# Substitutions in a minibinder against a DUF4286 family protein

The target is a DUF4286 family protein from Xanthomonadales.

Target sequence: MIVYEVNIKVREAVADDYRAWLGDHVRELLTLPGFLSAEVMVLEPEQPTPEQQELVVAYRLDSHHSLIRYLAEHAPRMRAKANERFEGQFEISRRVLAPLVEMLRVD

Starting binder sequence: MIEVEIEVTVNGDTYVADVWFYPDPDGPGGASNSIELKAKPKHSQDDVDKALILILEAAEEIKEEEAQ

Here is the predicted structure of the unmutated complex.
């Protein structure tokens, strides 16, 4: 299992529309092979700016091979959808994380 | 844990990633790795995706070599 973390900076002017669109976008990715779950989060920066919001989407995939398949076969069309509506109004960075342990509260 | 630096080239641009390899404590399925890509954020996202594919593939090859 891996985490594909997508960090998004989006212009404040479109942030509400972007967040609504992002919900549908994430739902579509979760129909693809190897995608297990996703968390959509807002990052609260130490120095917030009025020009942008920062979002984080953490996708859980079953393997690195599923991520490679997504990047090769689906990512270009998914990016094209974002650009159709929001081109020039968001920036993305990514990293891949290896989950070492999940710890749950024990009552 | 083993840390390596992987460098790839896509369309004339160089992308550098730090890759960390961890043993999989749950057994079969191989070692896991995390990746931090150090490319400039203003590069084409299509090219960044291609770079990430190459880095992921190279990381898989390294894991296979270490497992054998």

All structures and binding effects here are computed and would need testing by experiment.

## Round 1: binder positions 57 and 60

The starting design, the first reference, receives tryptophan in place of Glu57 and lysine in place of Glu60. On the binder's helix, Glu57 grazes target Ile68, and Glu60 grazes target His64 and His65. Predicted binding under these substitutions is impaired. Both new residues lie against target His65, and Trp57 also meets target Ile68, so the contacts do not explain the loss.

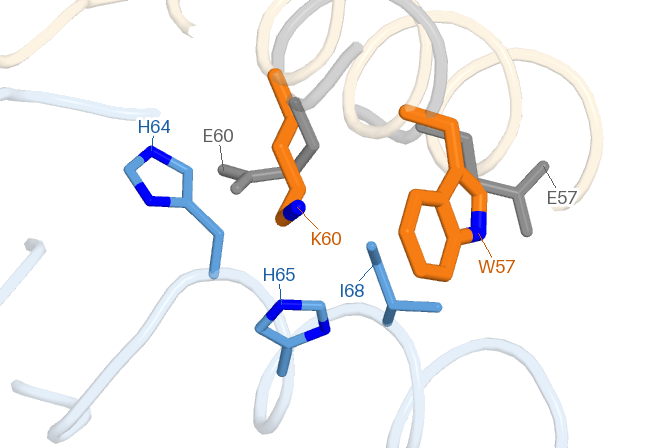
Tryptophan and lysine (orange) in place of binder Glu57 and Glu60 (gray), with target His64, His65 and Ile68 (blue). Only one of the repeated predictions is pictured each time, with dashes for its possible hydrogen bonds; a bond that most other predictions lack is treated as absent in the text.

## Round 2: binder position 33

This round puts phenylalanine in place of Asn33, a third-strand residue that touches and hydrogen-bonds to target His64. The binder bearing it is predicted to engage the target more tightly than the reference does, and becomes the new reference. Phe33 rests against the same histidine and hydrogen-bonds to it through the backbone. An aromatic ring probably offers the imidazole a better packing surface than a small amide does.

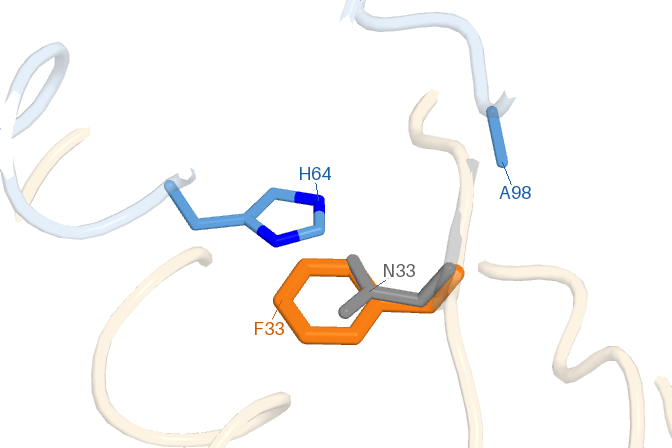
Phenylalanine in place of binder Asn33, with target His64 and Ala98.

## Round 3: binder positions 22 and 45

Phenylalanine goes in place of Tyr22, which contacts target Ala98 and Leu100 from the second strand. Aspartate goes in place of helical Gln45, which touches target Arg79 and hydrogen-bonds to target Arg94. If both substitutions are made, the binder is expected to bind better, and both are carried forward.

Phe22 keeps the same partners. Asp45 retains target Arg79, reaches target Ile92 and forms a salt bridge with target Arg94, while binder Leu52 gains contact with target Arg94 and Val96. A negative charge beside two arginines plausibly helps, although neither substitution is tested alone.

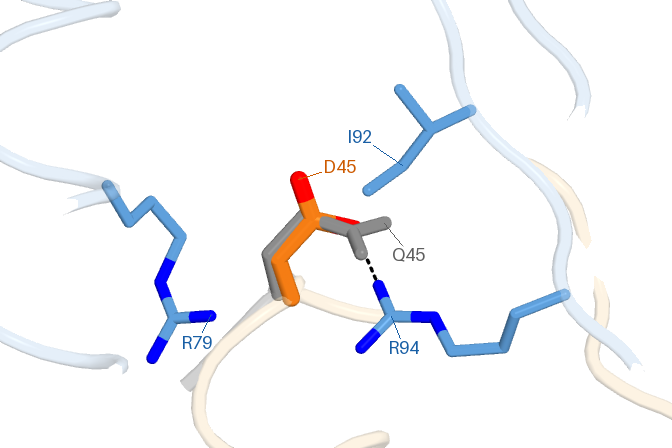
Aspartate in place of binder Gln45, with target Arg79, Ile92 and Arg94.

## Round 4: binder positions 35 and 46

The variant has glutamate in place of Ile35 and tyrosine in place of Asp46. Ile35, on the third strand, sits against target Val96 and shares a backbone hydrogen bond with it; helical Asp46 forms a salt bridge with target Arg79. Modelled binding under this pair is severely impaired.

The binder shifts, Glu35 has no lasting contact, and binder Phe33 leaves target His64. Tyr46 lies against target Pro76 and Arg79 without a salt bridge. Lost strand pairing and lost charge pairing may both contribute.

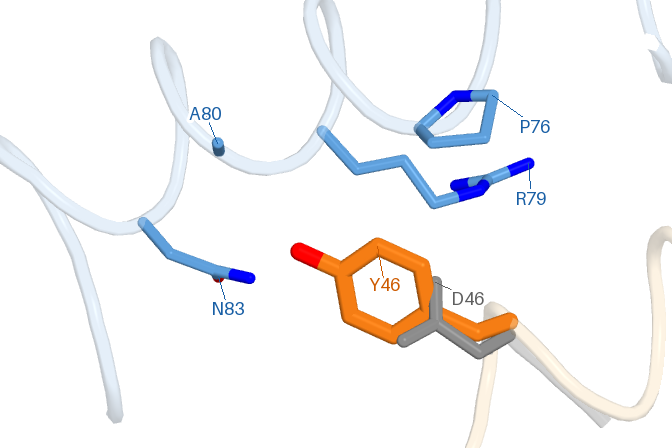
Tyrosine in place of binder Asp46, with target Pro76, Arg79, Ala80 and Asn83.

## Round 5: binder positions 35, 45, 49 and 56

Asparagine goes in place of Ile35, leucine in place of Asp45, lysine in place of Asp49 and alanine in place of Leu56. Ile35 pairs with target Val96, both aspartates bridge to target Arg94, and Asp49 also engages target Arg79 and Leu71. Helical Leu56 covers target His64, Leu67 and Ile68.

This binder is predicted to engage the target far less tightly than the reference does. No reliable bound arrangement emerges, so blame cannot be assigned, though swapping two acids for a leucine and a lysine beside arginines is probably costly.

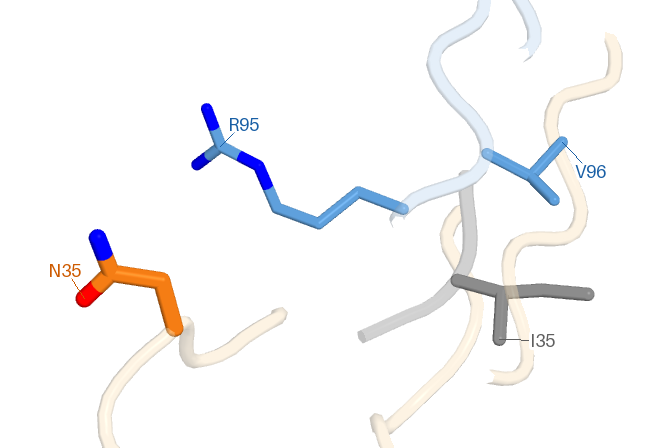
Asparagine in place of binder Ile35, overlaid on the reference pose, with target Arg95 and Val96.

## Round 6: binder positions 53 and 56

The helix receives arginine in place of Ile53, which touches target Leu71 and Ala72, and alanine in place of Leu56, which touches target His64, Leu67 and Ile68. If these changes are made, the binder is expected to bind worse. Arg53 keeps both partners and adds target Ile68, the only partner Ala56 retains. The likely costs are reduced coverage of a hydrophobic patch and a charge placed against it.

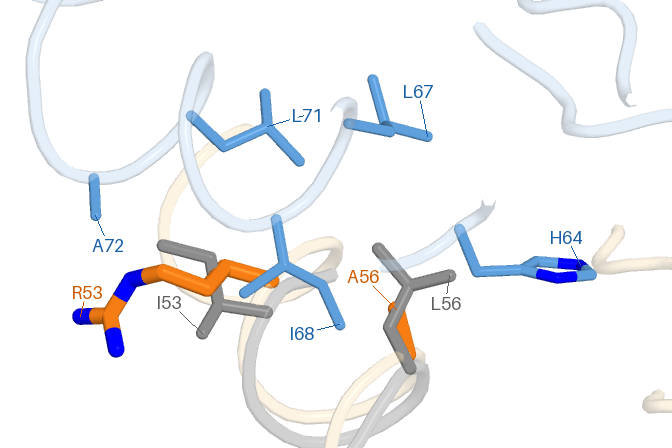
Arginine and alanine in place of binder Ile53 and Leu56, with target His64, Leu67, Ile68, Leu71 and Ala72.

## Round 7: binder positions 49 and 52

Proline goes in place of Asp49, which bridges target Arg79 and Arg94, and valine in place of Leu52, which contacts target Leu71, Arg94 and Val96. Computed binding under these substitutions is greatly impaired. The binder cannot be placed with confidence. Proline removes the charge and may distort the helix, while the shorter valine may leave a gap.

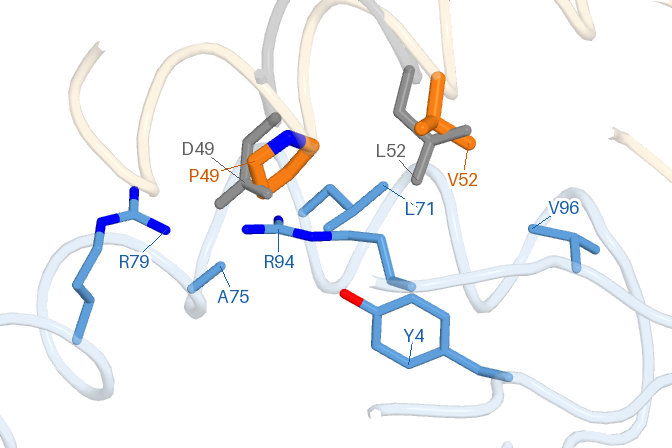
Proline and valine in place of binder Asp49 and Leu52, overlaid on the reference pose, with target Leu71, Arg79, Arg94 and Val96.

## Round 8: binder positions 30 and 60

This round puts lysine in place of Gly30, a loop residue without stable target contact, and leucine in place of Glu60, which skims target His64 and His65. The binder bearing both is predicted to engage the target about as tightly as the reference, which is retained. Lys30 finds no steady partner, and Leu60 settles against both histidines without evident net benefit.

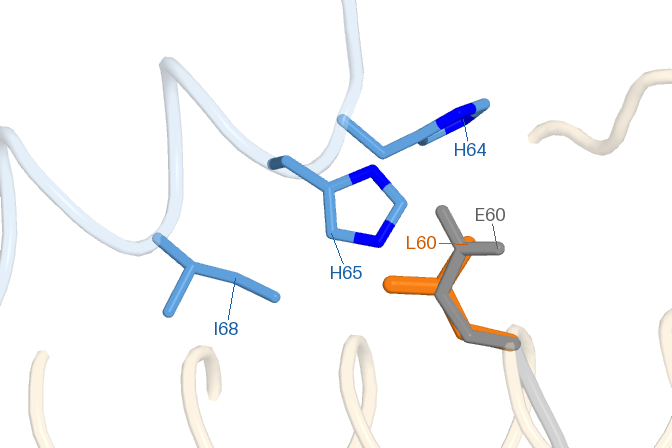
Leucine in place of binder Glu60, with target His64, His65 and Ile68.

## Round 9: binder positions 35 and 52

The variant has threonine in place of Ile35 and arginine in place of Leu52. Both original residues touch target Val96, and Leu52 also meets target Leu71 and Arg94. If this pair is introduced, the binder is expected to bind much worse.

Thr35 keeps the backbone hydrogen bond but loses the packing. Arg52 brings positive charge close to target Arg94, whose salt bridges to binder Asp45 and Asp49 disappear. Repulsion probably disrupts this network, and the smaller threonine may add to the loss.

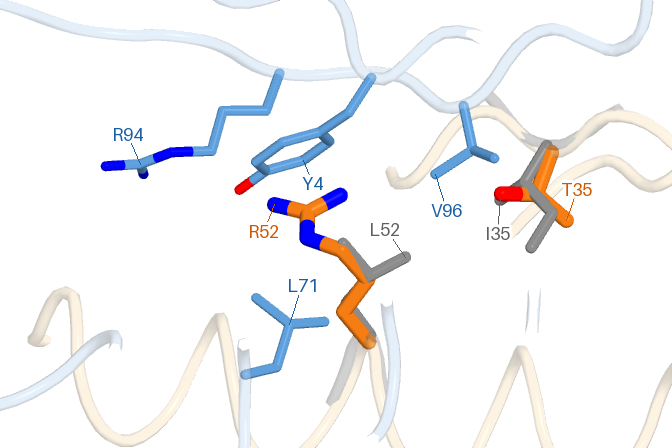
Arginine and threonine in place of binder Leu52 and Ile35, with target Tyr4, Leu71, Arg94 and Val96.

## Round 10: binder position 32

Aspartate goes in place of Ser32, a third-strand residue that brushes target His64 and Ala98. Predicted binding under this substitution is impaired. Asp32 makes only glancing contact with target Met1, His64 and Ala98, and binder Glu60 gains a hydrogen bond to target His64. These contacts offer no clear explanation.

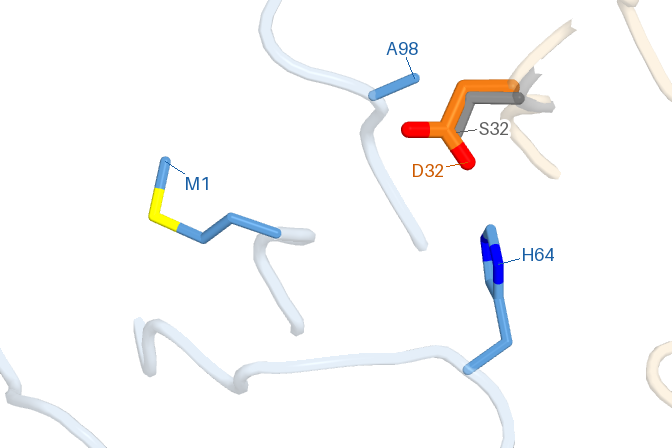
Aspartate in place of binder Ser32, with target Met1, His64 and Ala98.

## Round 11: binder positions 45 and 56

The helix receives asparagine in place of Asp45, a salt-bridge partner of target Arg94, and isoleucine in place of Leu56, which covers target His64, Leu67 and Ile68. The resulting binder is predicted to engage the target less tightly than the reference does. Asn45 reduces the salt bridge to a hydrogen bond, while Ile56 keeps the same neighbours. Either the missing charge or the altered branching could be responsible.

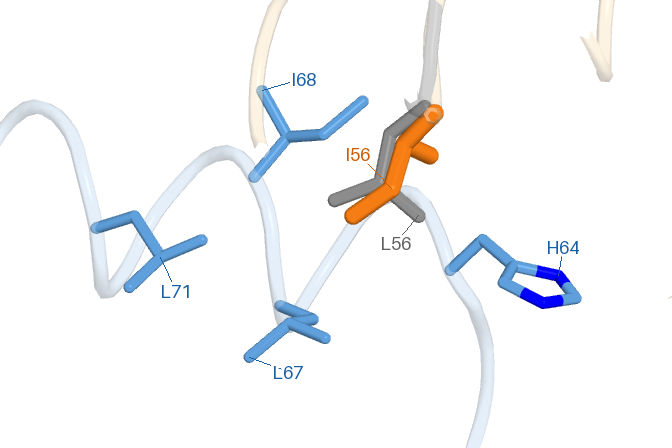
Isoleucine in place of binder Leu56, with target His64, Leu67, Ile68 and Leu71.

## Round 12: binder positions 33 and 35

Glutamine goes in place of Phe33, which rests on target His64, and tryptophan in place of Ile35, which pairs with target Val96. If both substitutions are made, the binder is expected to bind far worse. The binder moves, Gln33 takes over the pairing with target Val96, and Trp35 only grazes target Arg94. The strand appears to slip, perhaps because tryptophan is too bulky or because the phenylalanine anchor is gone.

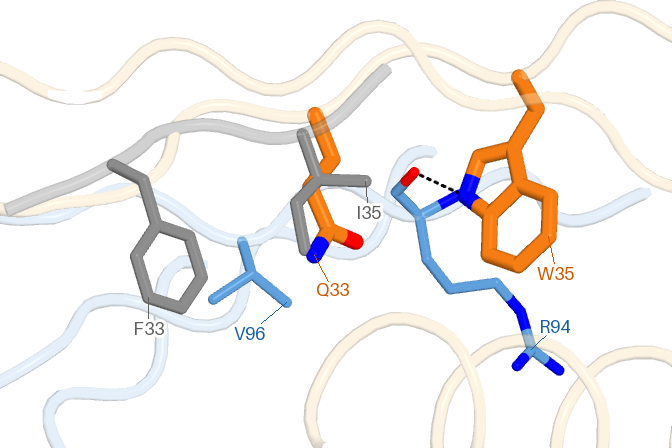
Glutamine and tryptophan in place of binder Phe33 and Ile35, with the reference overlaid on the new pose beside target Arg94 and Val96.

## Round 13: binder positions 34, 46, 48 and 52

The variant has threonine in place of Ser34, arginine in place of Asp46, tyrosine in place of Val48 and glutamine in place of Leu52. Ser34 touches target Leu97 from the third strand. On the helix, Asp46 bridges to target Arg79, Val48 touches target Arg94, and Leu52 meets target Leu71, Arg94 and Val96.

Modelled binding under this set is severely impaired. Without a dependable complex the cause is uncertain, but repulsion from target Arg79 and the loss of a hydrophobic leucine are candidates.

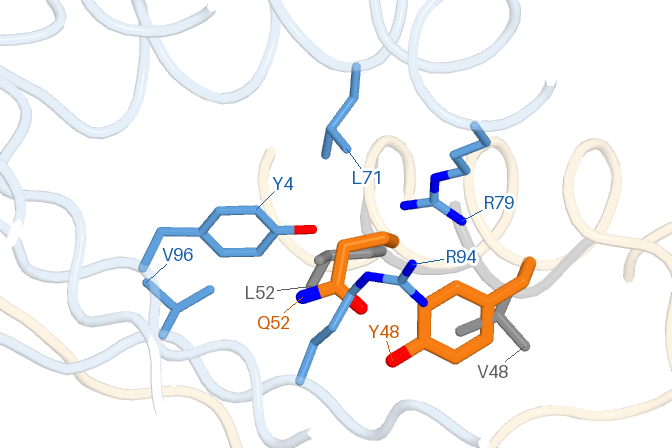
Glutamine and tyrosine in place of binder Leu52 and Val48, with target Leu71, Arg79, Arg94 and Val96.

## Round 14: binder positions 27, 48, 60 and 67

Histidine goes in place of Gly27, alanine in place of Val48, leucine in place of Glu60 and glutamate in place of Ala67. Loop residue Gly27 and helical Ala67 lack stable target contacts, Val48 touches target Arg94, and Glu60 skims target His64 and His65. The binder bearing all four is predicted to engage the target more tightly than the reference does, and replaces it.

His27 and Glu67 have no steady partners on the target, Ala48 only brushes target Arg94, and Leu60 lies against target His65. Binder Phe22 and Pro25 now reach target Pro99, and Pro25 also meets target Leu100. This extra loop packing may explain the gain, but no single substitution can be credited, and Leu60 brought no net gain alongside Lys30 in round 8.

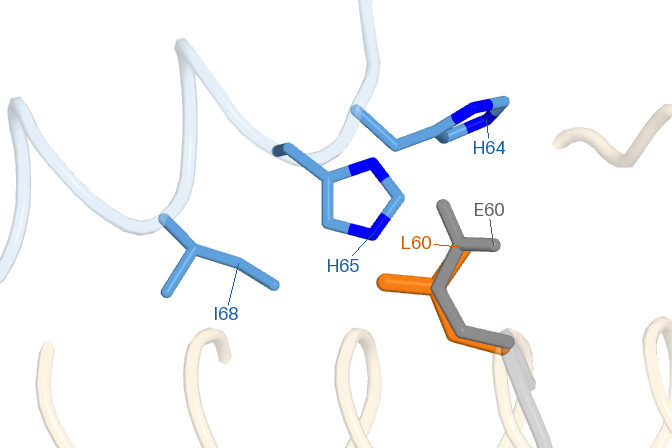
Leucine in place of binder Glu60, with target His64, His65 and Ile68.

## Round 15: binder positions 30 and 56

This round puts lysine in place of Gly30, which lacks a stable target contact, and isoleucine in place of Leu56, which covers target His64, Leu67 and Ile68. If both are introduced, the binder is expected to bind worse.

Neither position changes partners. Binder Glu36 gains a salt bridge to target Arg95, but the packing against target Pro99 and the hydrogen bond from binder Phe33 to target His64 are lost. Lys30 was tolerated in round 8, whereas Ile56 also featured in the loss in round 11, so suspicion falls on isoleucine, whose beta branch suits a helix less well.

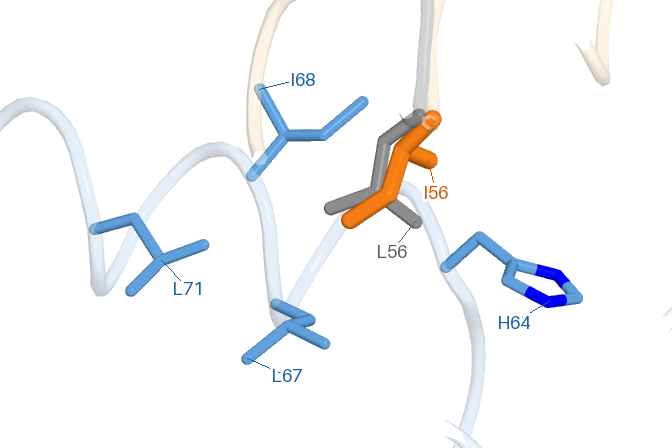
Isoleucine in place of binder Leu56, with target His64, Leu67, Ile68 and Leu71.

## Round 16: binder position 46

Tryptophan goes in place of Asp46, which touches target Arg79 and forms a salt bridge with it. Predicted binding under this substitution is impaired. Trp46 rests on target Pro76 instead, which suggests that aromatic packing here does not repay the lost charge pair.

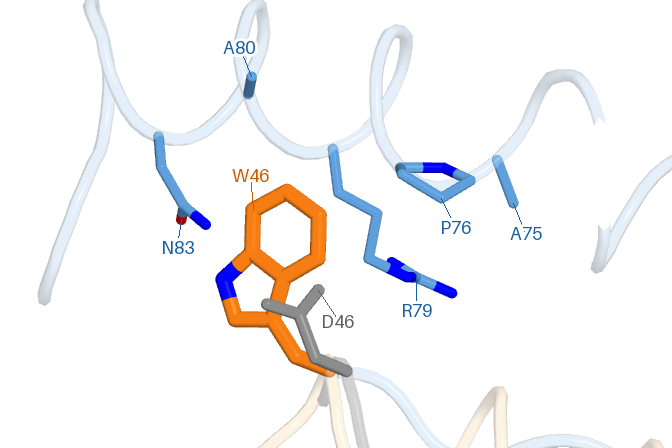
Tryptophan in place of binder Asp46, with target Ala75, Pro76, Arg79, Ala80 and Asn83.

## Final design

The best design comes from round 14 and is predicted to bind far better than the start, with a confidently modelled interface. It carries Phe22, His27, Phe33, Asp45, Ala48, Leu60 and Glu67.

Final binder sequence: MIEVEIEVTVNGDTYVADVWFFPDPDHPGGASFSIELKAKPKHSDDDADKALILILEAALEIKEEEEQ

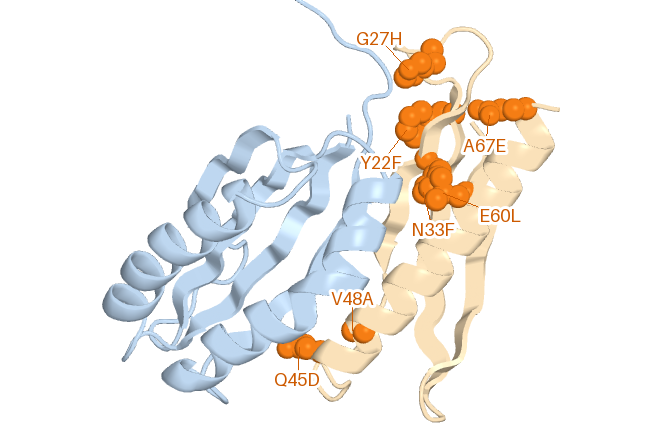
The final complex, with the target pale blue, the binder pale orange and side chains that differ from the start as orange spheres.

## What the target wants from a binder

The predictions favor a binder helix with an acidic stretch followed by a hydrophobic one. Aspartates at binder positions 45, 46 and 49 pair with target Arg79 and Arg94. Binder Leu52, Ile53 and Leu56 together cover target Leu67, Ile68, Leu71 and Ala72, with leucine apparently preferred over alanine or isoleucine at 56.

On the binder's strands, they favor phenylalanine at 33 against target His64, and isoleucine at 35 for both backbone pairing and packing with target Val96. Every variant replacing Ile35 fares far worse, although each carries other substitutions too. Nonpolar rings at binder positions 22 and 25 cover the target loop from Ala98 to Leu100.

The predictions argue against positive charge near target Arg79 and Arg94, aromatics at binder position 46 and aspartate at 32. On evidence from combined substitutions only, they also disfavor proline at 49 and shorter or polar residues at 52. Added contact near target His65 is not by itself a sign of better predicted binding.